A tryptophan on a helix near the N-terminus is the most distinctive residue of this site on a bacterial VRR-NUC domain-containing protein. It lies among other hydrophobic side chains, beside a strand available for backbone pairing. All structures and binding outcomes here were estimated by computation, and none was measured.

Target: MTQEAFFHDWLVSHLQVRLARDYKEIKANIGEDRKHEFNKHYPDLILANQGMVLAIMEVETEESTTAEQAGRWKELAGLGAKLILMVPNHTRPKVMDLVLQAGLAGKVGVGSYEITIKM

Starting minibinder, 64 residues: QKEKKKKMKRLMKRLGIDPSNEYYVKLKFSFDDDDDDDDDEDYVRVKITGEEILFILLFLFKIQ

Modelled complex:
């Protein structure tokens, strides 16, 4: 498993815990086993209540905040649930530019994460 | 498999990571609606293993 894949999946797992305050049913796609399908895709998180998917969420790293990945955002944004991107806090300006260029302005949510290591 | 473990142990020693210690990472999630700035304290302290902190450090600081 690559360092990026470990970091990404680690974030997804802790974000799932954080989101339990807001959603009754959360499914996470962690690792290589794509277990939870939504409309033929496997979003990082599927956020639901009473069997209705309210949002899907994609976690990005600094390395995956790219124009190529914005193509995937465009596909995910079209699936009928709200798409929320979770991106590194310092990449927000770049991500907003990619969202605009993909025609997704006003159609996706953009959240961010910040990590502080205390050793 | 054994060589990978030995490399990880050497990297931990070089970075000052003690596998017997408890380490903490502070994760702050901000969602797209405006929370007021006092929600800057809305974070999760995550207890992690020495192996996990090694991977996080290697990725975040592009070590290797």
């Amino acid at each position: 498993m690559t360092q990026e894949a470990f970091f990404h999946d680690w974030l997804v797992s802790h974000l799932q815990v954080r989101l339990a305050r807001d959603y009754k049913e959360i499914k996470a796609n962690i690792g290589e086993d794509r277990k939870h399908e939504f409309n033929k895709h496997y979003p990082d998180l599927i956020l639901a209540n009473q069997g209705m998917v309210l949002a899907i969420m994609e976690v990005e790293t600094e390395e995956s905040t790219t124009a190529e990945q914005a193509g995937r955002w465009k596909e995910l944004a079209g699936l009928g649930a709200k798409l929320i991107l979770m991106v590194p806090n310092h990449t927000r300006p770049k991500v907003m530019d990619l969202v605009l260029q993909a025609g997704l302005a006003g159609k996706v949510g953009v959240g961010s994460y910040e990590i502080t290591i205390k050793m | 498999q054994k060589e990978k473990k030995k490399k990880m142990k050497r990297l931990m020693k070089r970075l000052g990571i003690d596998p017997s210690n408890e380490y903490y990472v502070k994760l702050k999630f901000s969602f797209d609606d405006d929370d007021d700035d006092d929600d800057d304290e809305d974070y999760v302290r995550v207890k992690i293993t020495g192996e996990e902190i090694l991977f996080i450090l290697l990725f975040l600081f592009k070590i290797q």

The binder's first strand paired with the target's C-terminal strand, while its second helix covered target Q3, F6, F7 and W10. Every mutation below was made in the binder, and each mutant was compared with the parent sequence, meaning the best design up to that point.

F29W+D32Q appeared inconsequential for predicted binding. In the first strand, W29 reached the same target residues as F29 (H14, L15, R18, M86 and Y113), suggesting room for a larger ring. In the following loop, Q32 only grazed target V110, where D32 had rested against G109 and V110.

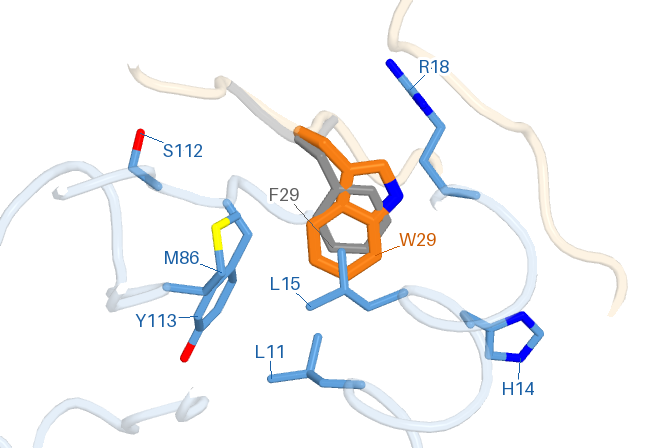
F29W near target H14, L15, R18, M86 and Y113, with the old side chain gray, the new one orange and target residues blue. In every panel, a dashed line is a polar contact in that particular model; the description keeps to bonds found in a majority of the models.

Judged against the parent sequence, K28E+F29Y+L60I had a looser predicted hold. No reliable pose emerged, leaving the cause open. Binder K28 had paired with target E114, so a glutamate might repel it, but the mutant also added a hydroxyl to the ring at 29 and reshaped the helix residue touching target F7.

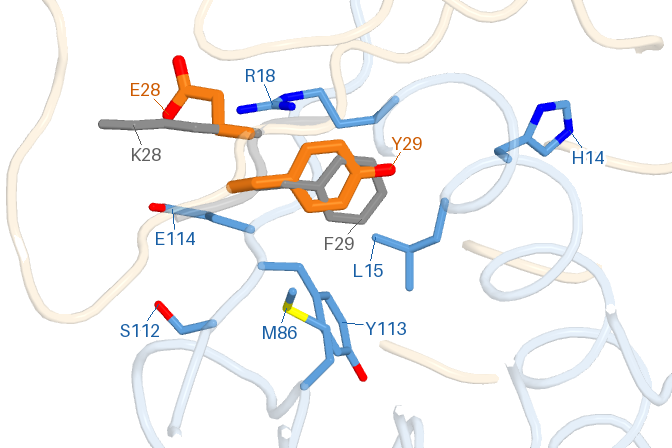
F29Y and K28E with target H14, R18, Y113 and E114.

For F31A+D32W+E52Y, the computed verdict was an impaired binder, again without a trustworthy pose. Alanine removed a loop ring that had covered target L15, R18, L19 and M86. That was a plausible cost, though inseparable from adding bulky aromatics near target V110 and F6.

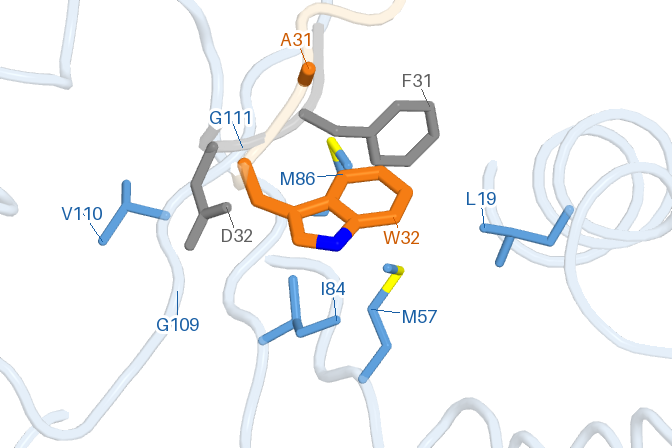
D32W and F31A with target L19, M86, G109 and V110.

F29L alone appeared detrimental to predicted binding. Leucine kept target L15, R18 and Y113 but lost H14 and M86. Binder L27 also shifted from target W10 and H14 to L11, and binder F31 left L15. The smaller side chain probably filled this pocket less well, and a new backbone hydrogen bond from binder D32 to target V110 did not compensate.

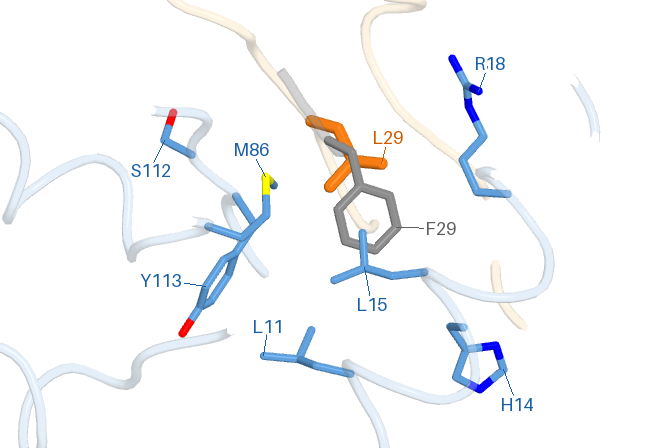
F29L among target H14, L15, R18, M86 and Y113.

K26N+D42E+F55R was predicted to grip more firmly and became the parent sequence. N26 kept the backbone hydrogen bond to target T116, and R55 lay against target F6 as phenylalanine had, which arginine's long aliphatic stem allows. In the loop, E42 gave up the salt bridges from D42 to target R18 and R21. These contacts did not explain the gain, and no single mutation could be credited.

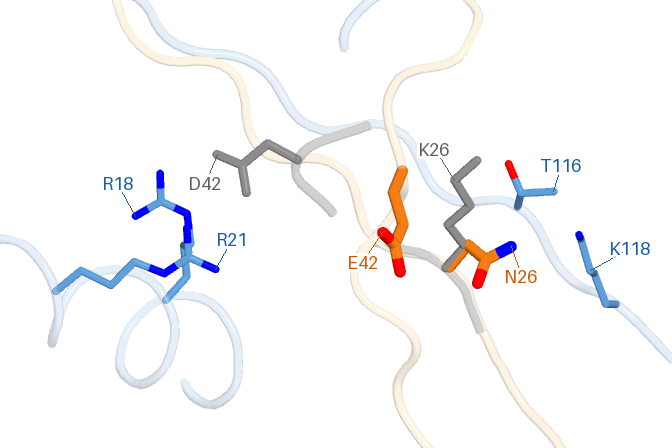
K26N and D42E with target R18, R21, T116 and K118.

The modelled verdict on L57F+F59K was a severely impaired binder. F57 lost leucine's contact with target I117. K59 formed a salt bridge with target E63 and still touched E4 and F7, but let go of Q3 and T61. Binder E52, I53 and L58 lost contacts too, suggesting that the whole second helix sat less well.

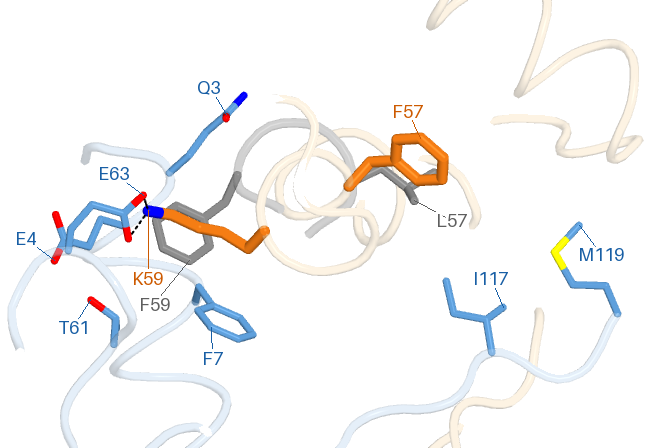
F59K and L57F with target Q3, F7, E63 and I117.

D35E+V46F+L57D appeared strongly detrimental to predicted binding and gave no dependable pose. Loop residue D35 had made no lasting target contact. The likelier causes were a carboxylate replacing the leucine against hydrophobic target I117, or a large ring crowding the second strand beside target H14.

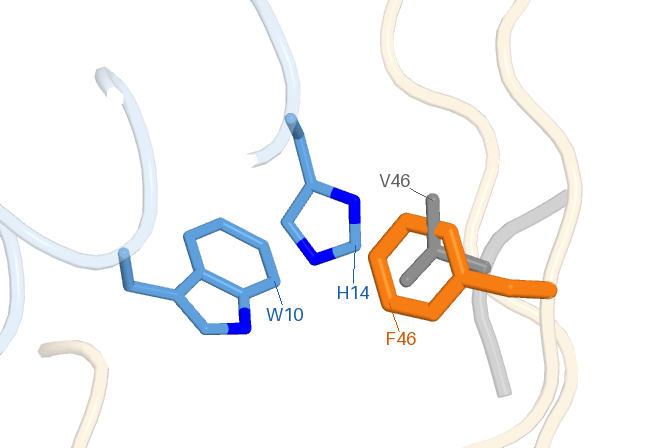
V46F beside target W10 and H14.

Relative to the parent sequence, the modelled grip of Y43H+K62Y was looser. Loop residue Y43 had only brushed target T116, and H43 made no stable contact. Y62 lost the lysine's salt bridge to target E63, a possible cause. Gains elsewhere, including a hydrogen bond from binder R55 to the target M1 backbone, were not enough.

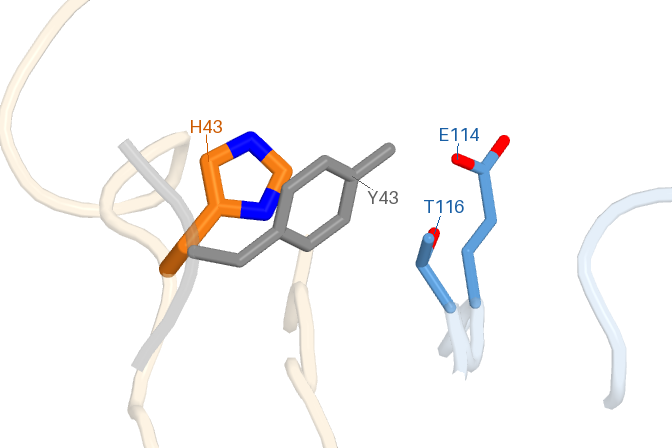
Y43H near target E114 and T116.

K13I+V46I came out as an improved binder in the prediction, and both mutations were carried forward. Position 13, in the first helix, had no persistent target contact either way. I46 kept valine's contact with target H14 and, with one more carbon, also reached W10, while binder V25 gained target I117. Fuller packing on the tryptophan was a reasonable explanation, although K13I could have helped indirectly.

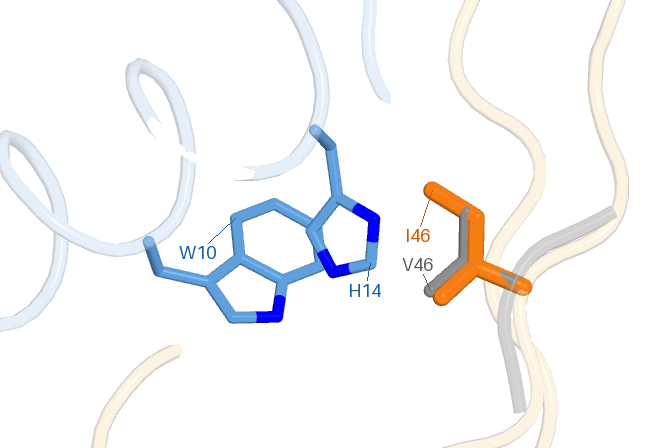
V46I with target W10 and H14.

I48V appeared beneficial to predicted binding and joined the parent sequence. This second-strand position touched target W10 before and after, and binder K28 gained a salt bridge to target E114. Trimming a carbon beside the enlarged residue 46 may have let the strands settle better, though the contacts did not establish that.

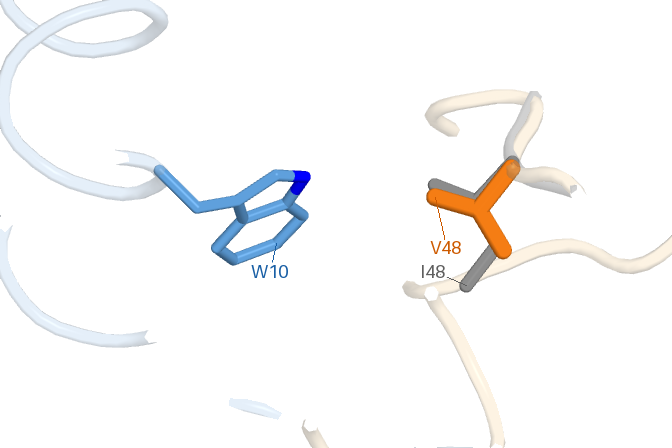
I48V against target W10.

Compared with the new parent sequence, I46R had a weaker computed hold. Arginine retained target H14 but lost W10, and binder R55 lost contacts with target M1 and Q3. A compact hydrophobic side chain apparently suited the surface by the indole better than a long, charged one.

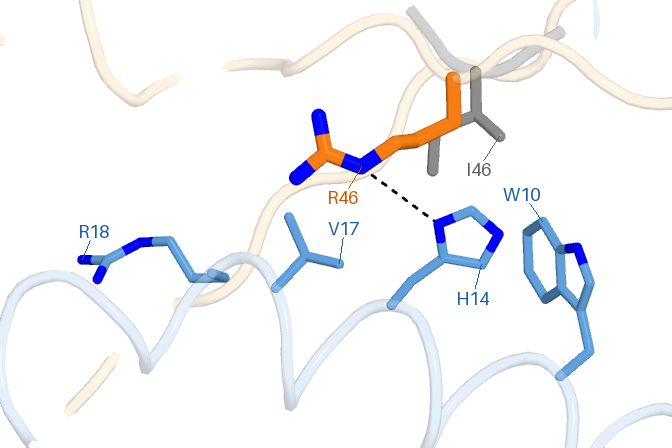
I46R with target W10, H14, V17 and R18.

For F29L+L58S+I63N, the predicted verdict was a greatly impaired binder. L29 kept only target L15 and Y113, and in the second helix S58 scarcely reached target Q3, which leucine had covered. N63, like I63, made no steady contact. Binder Y23, V25 and L27 lost target M119, I117 and W10 respectively, so thinning two packing positions may have unsettled the first strand.

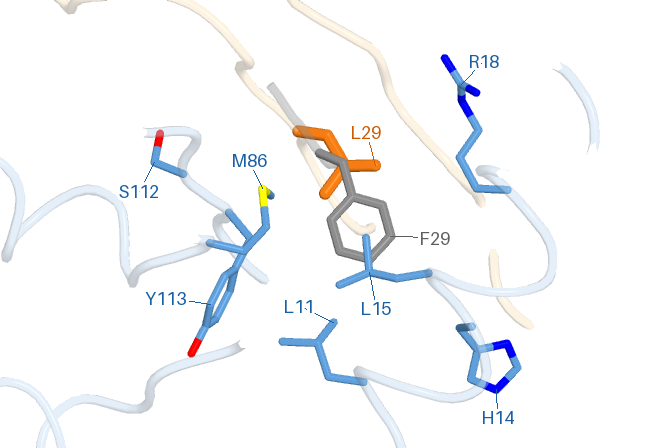
F29L with target L15, Y113 and their neighbours.

F29L+E41I+F59V appeared to make little difference to predicted binding. L29 again held only target L15 and Y113, V59 kept just target Q3 and F7, and loop position 41 stayed off the target. New contacts, including binder L27 with target Y113, E42 with target R18 and K62 with target E62, may have offset the loss of two rings.

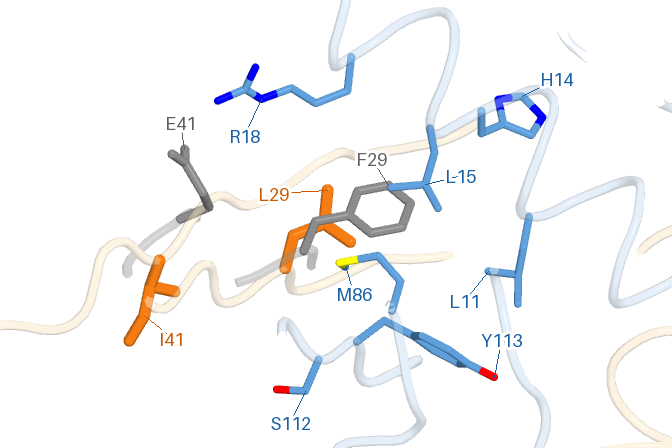
F29L and E41I, with target H14, L15, M86 and Y113.

Against the parent sequence, K9R+I63N was predicted to hold more loosely. Position 9, in the first helix, stayed clear of the target, while the C-terminal N63 gained a contact with target E62 and a hydrogen bond to target E63. The contacts did not account for the decline.

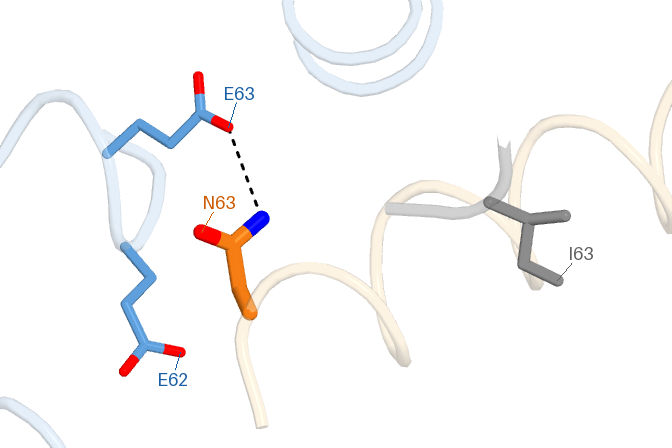
I63N near target E62 and E63, with the old binder laid onto the new pose.

Y24F+E41T+F59Y was modelled as an equivalent binder. Position 24 only skimmed target I117 and K118 with either ring, and T41 made no lasting contact. Y59 kept most of phenylalanine's partners and hydrogen-bonded to target E63, but lost T61, while binder R55 lost contacts with target M1 and Q3. A hydroxyl seemed acceptable beside these acidic residues.

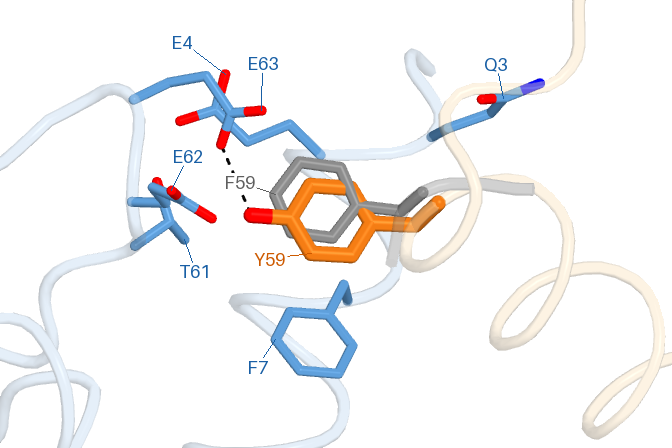
F59Y with target Q3, E4, F7, T61 and E63.

F29L+R55E appeared neutral for predicted binding. L29 again lost target H14, R18 and M86, as binder L27 picked up target Y113 and E42 picked up R18. E55 gave up arginine's hydrogen bonds to target M1 and Q3 but stayed on F6, suggesting that neither those bonds nor a positive charge was essential there.

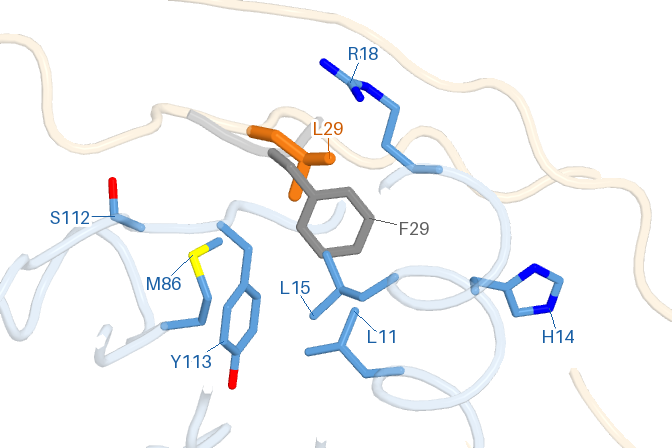
F29L with target H14, R18, M86 and Y113.

The expected hold of S30N was neither firmer nor looser than that of the parent sequence. N30 kept the backbone pairing with target S112 and added hydrogen bonds to S112 and E114. Such bonds may do little more than replace those made with water.

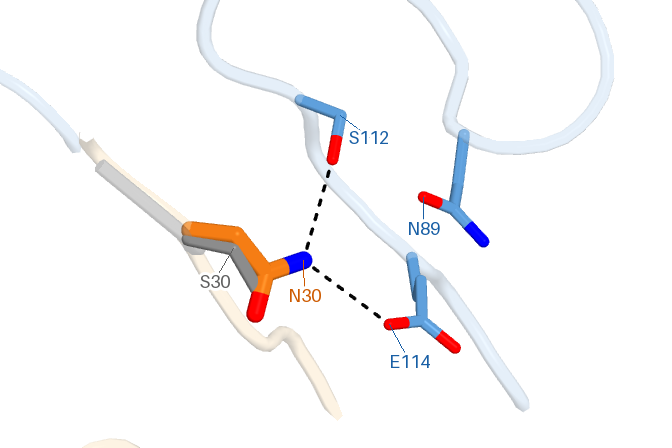
S30N with target N89, S112 and E114.

On G16K+F29L+I63N, the computed verdict was an impaired binder. Loop position 16 stayed off the target, and N63 touched target E62. L29 retained only target L15 and Y113, while binder L27 lost target W10 and F31 lost target L15 and R18. Poorer packing along that helix was a possible cause, as was losing a flexible loop glycine.

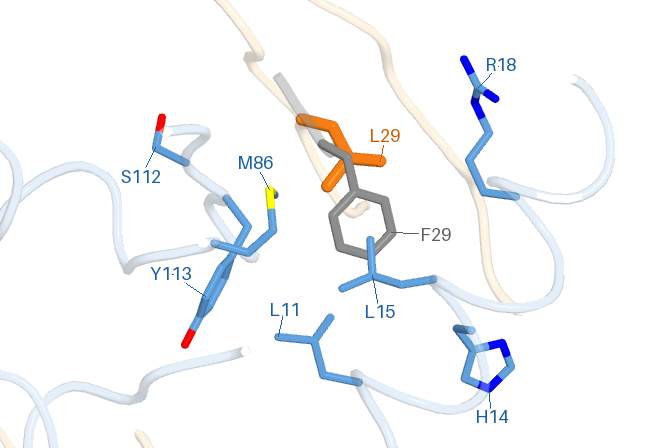
F29L beside target L11, H14, L15, R18 and Y113.

The best design overall carried K13I+K26N+D42E+V46I+I48V+F55R. It had a confidently modelled interface and was predicted to bind far better than the start.

Final sequence: QKEKKKKMKRLMIRLGIDPSNEYYVNLKFSFDDDDDDDDDEEYVRIKVTGEEILRILLFLFKIQ

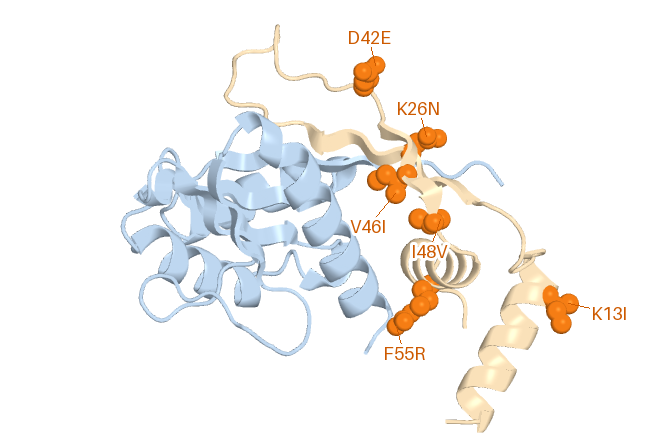
The whole final complex, target pale blue and binder pale orange, with side chains that differ from the start as orange spheres.

Taken together, the predictions favored a binder that paired its backbone with target S112, E114 and T116 and surrounded target W10 with aliphatic side chains: V25, L27, I46, V48 and I56. Size mattered there, with isoleucine preferred to arginine at 46 and valine to isoleucine at 48. The patch around target L15, R18 and M86 was best served by keeping the rings at binder 29 and 31. Leucine at 29 hurt on its own and never featured in an improvement, though two combinations tolerated it.

On the second helix, the models favored retaining L57 against target I117, L58 against target Q3, and F59 or a tolerated substitute such as tyrosine over target F7. Binder K28 and K62 complemented target E114 and E63. The changes to avoid were a charge at 46 and, on the weaker evidence of combined mutations, a charge or ring at 57, lysine at 59 and asparagine at 63. Extra hydrogen bonds at the rim did not reliably improve predicted binding.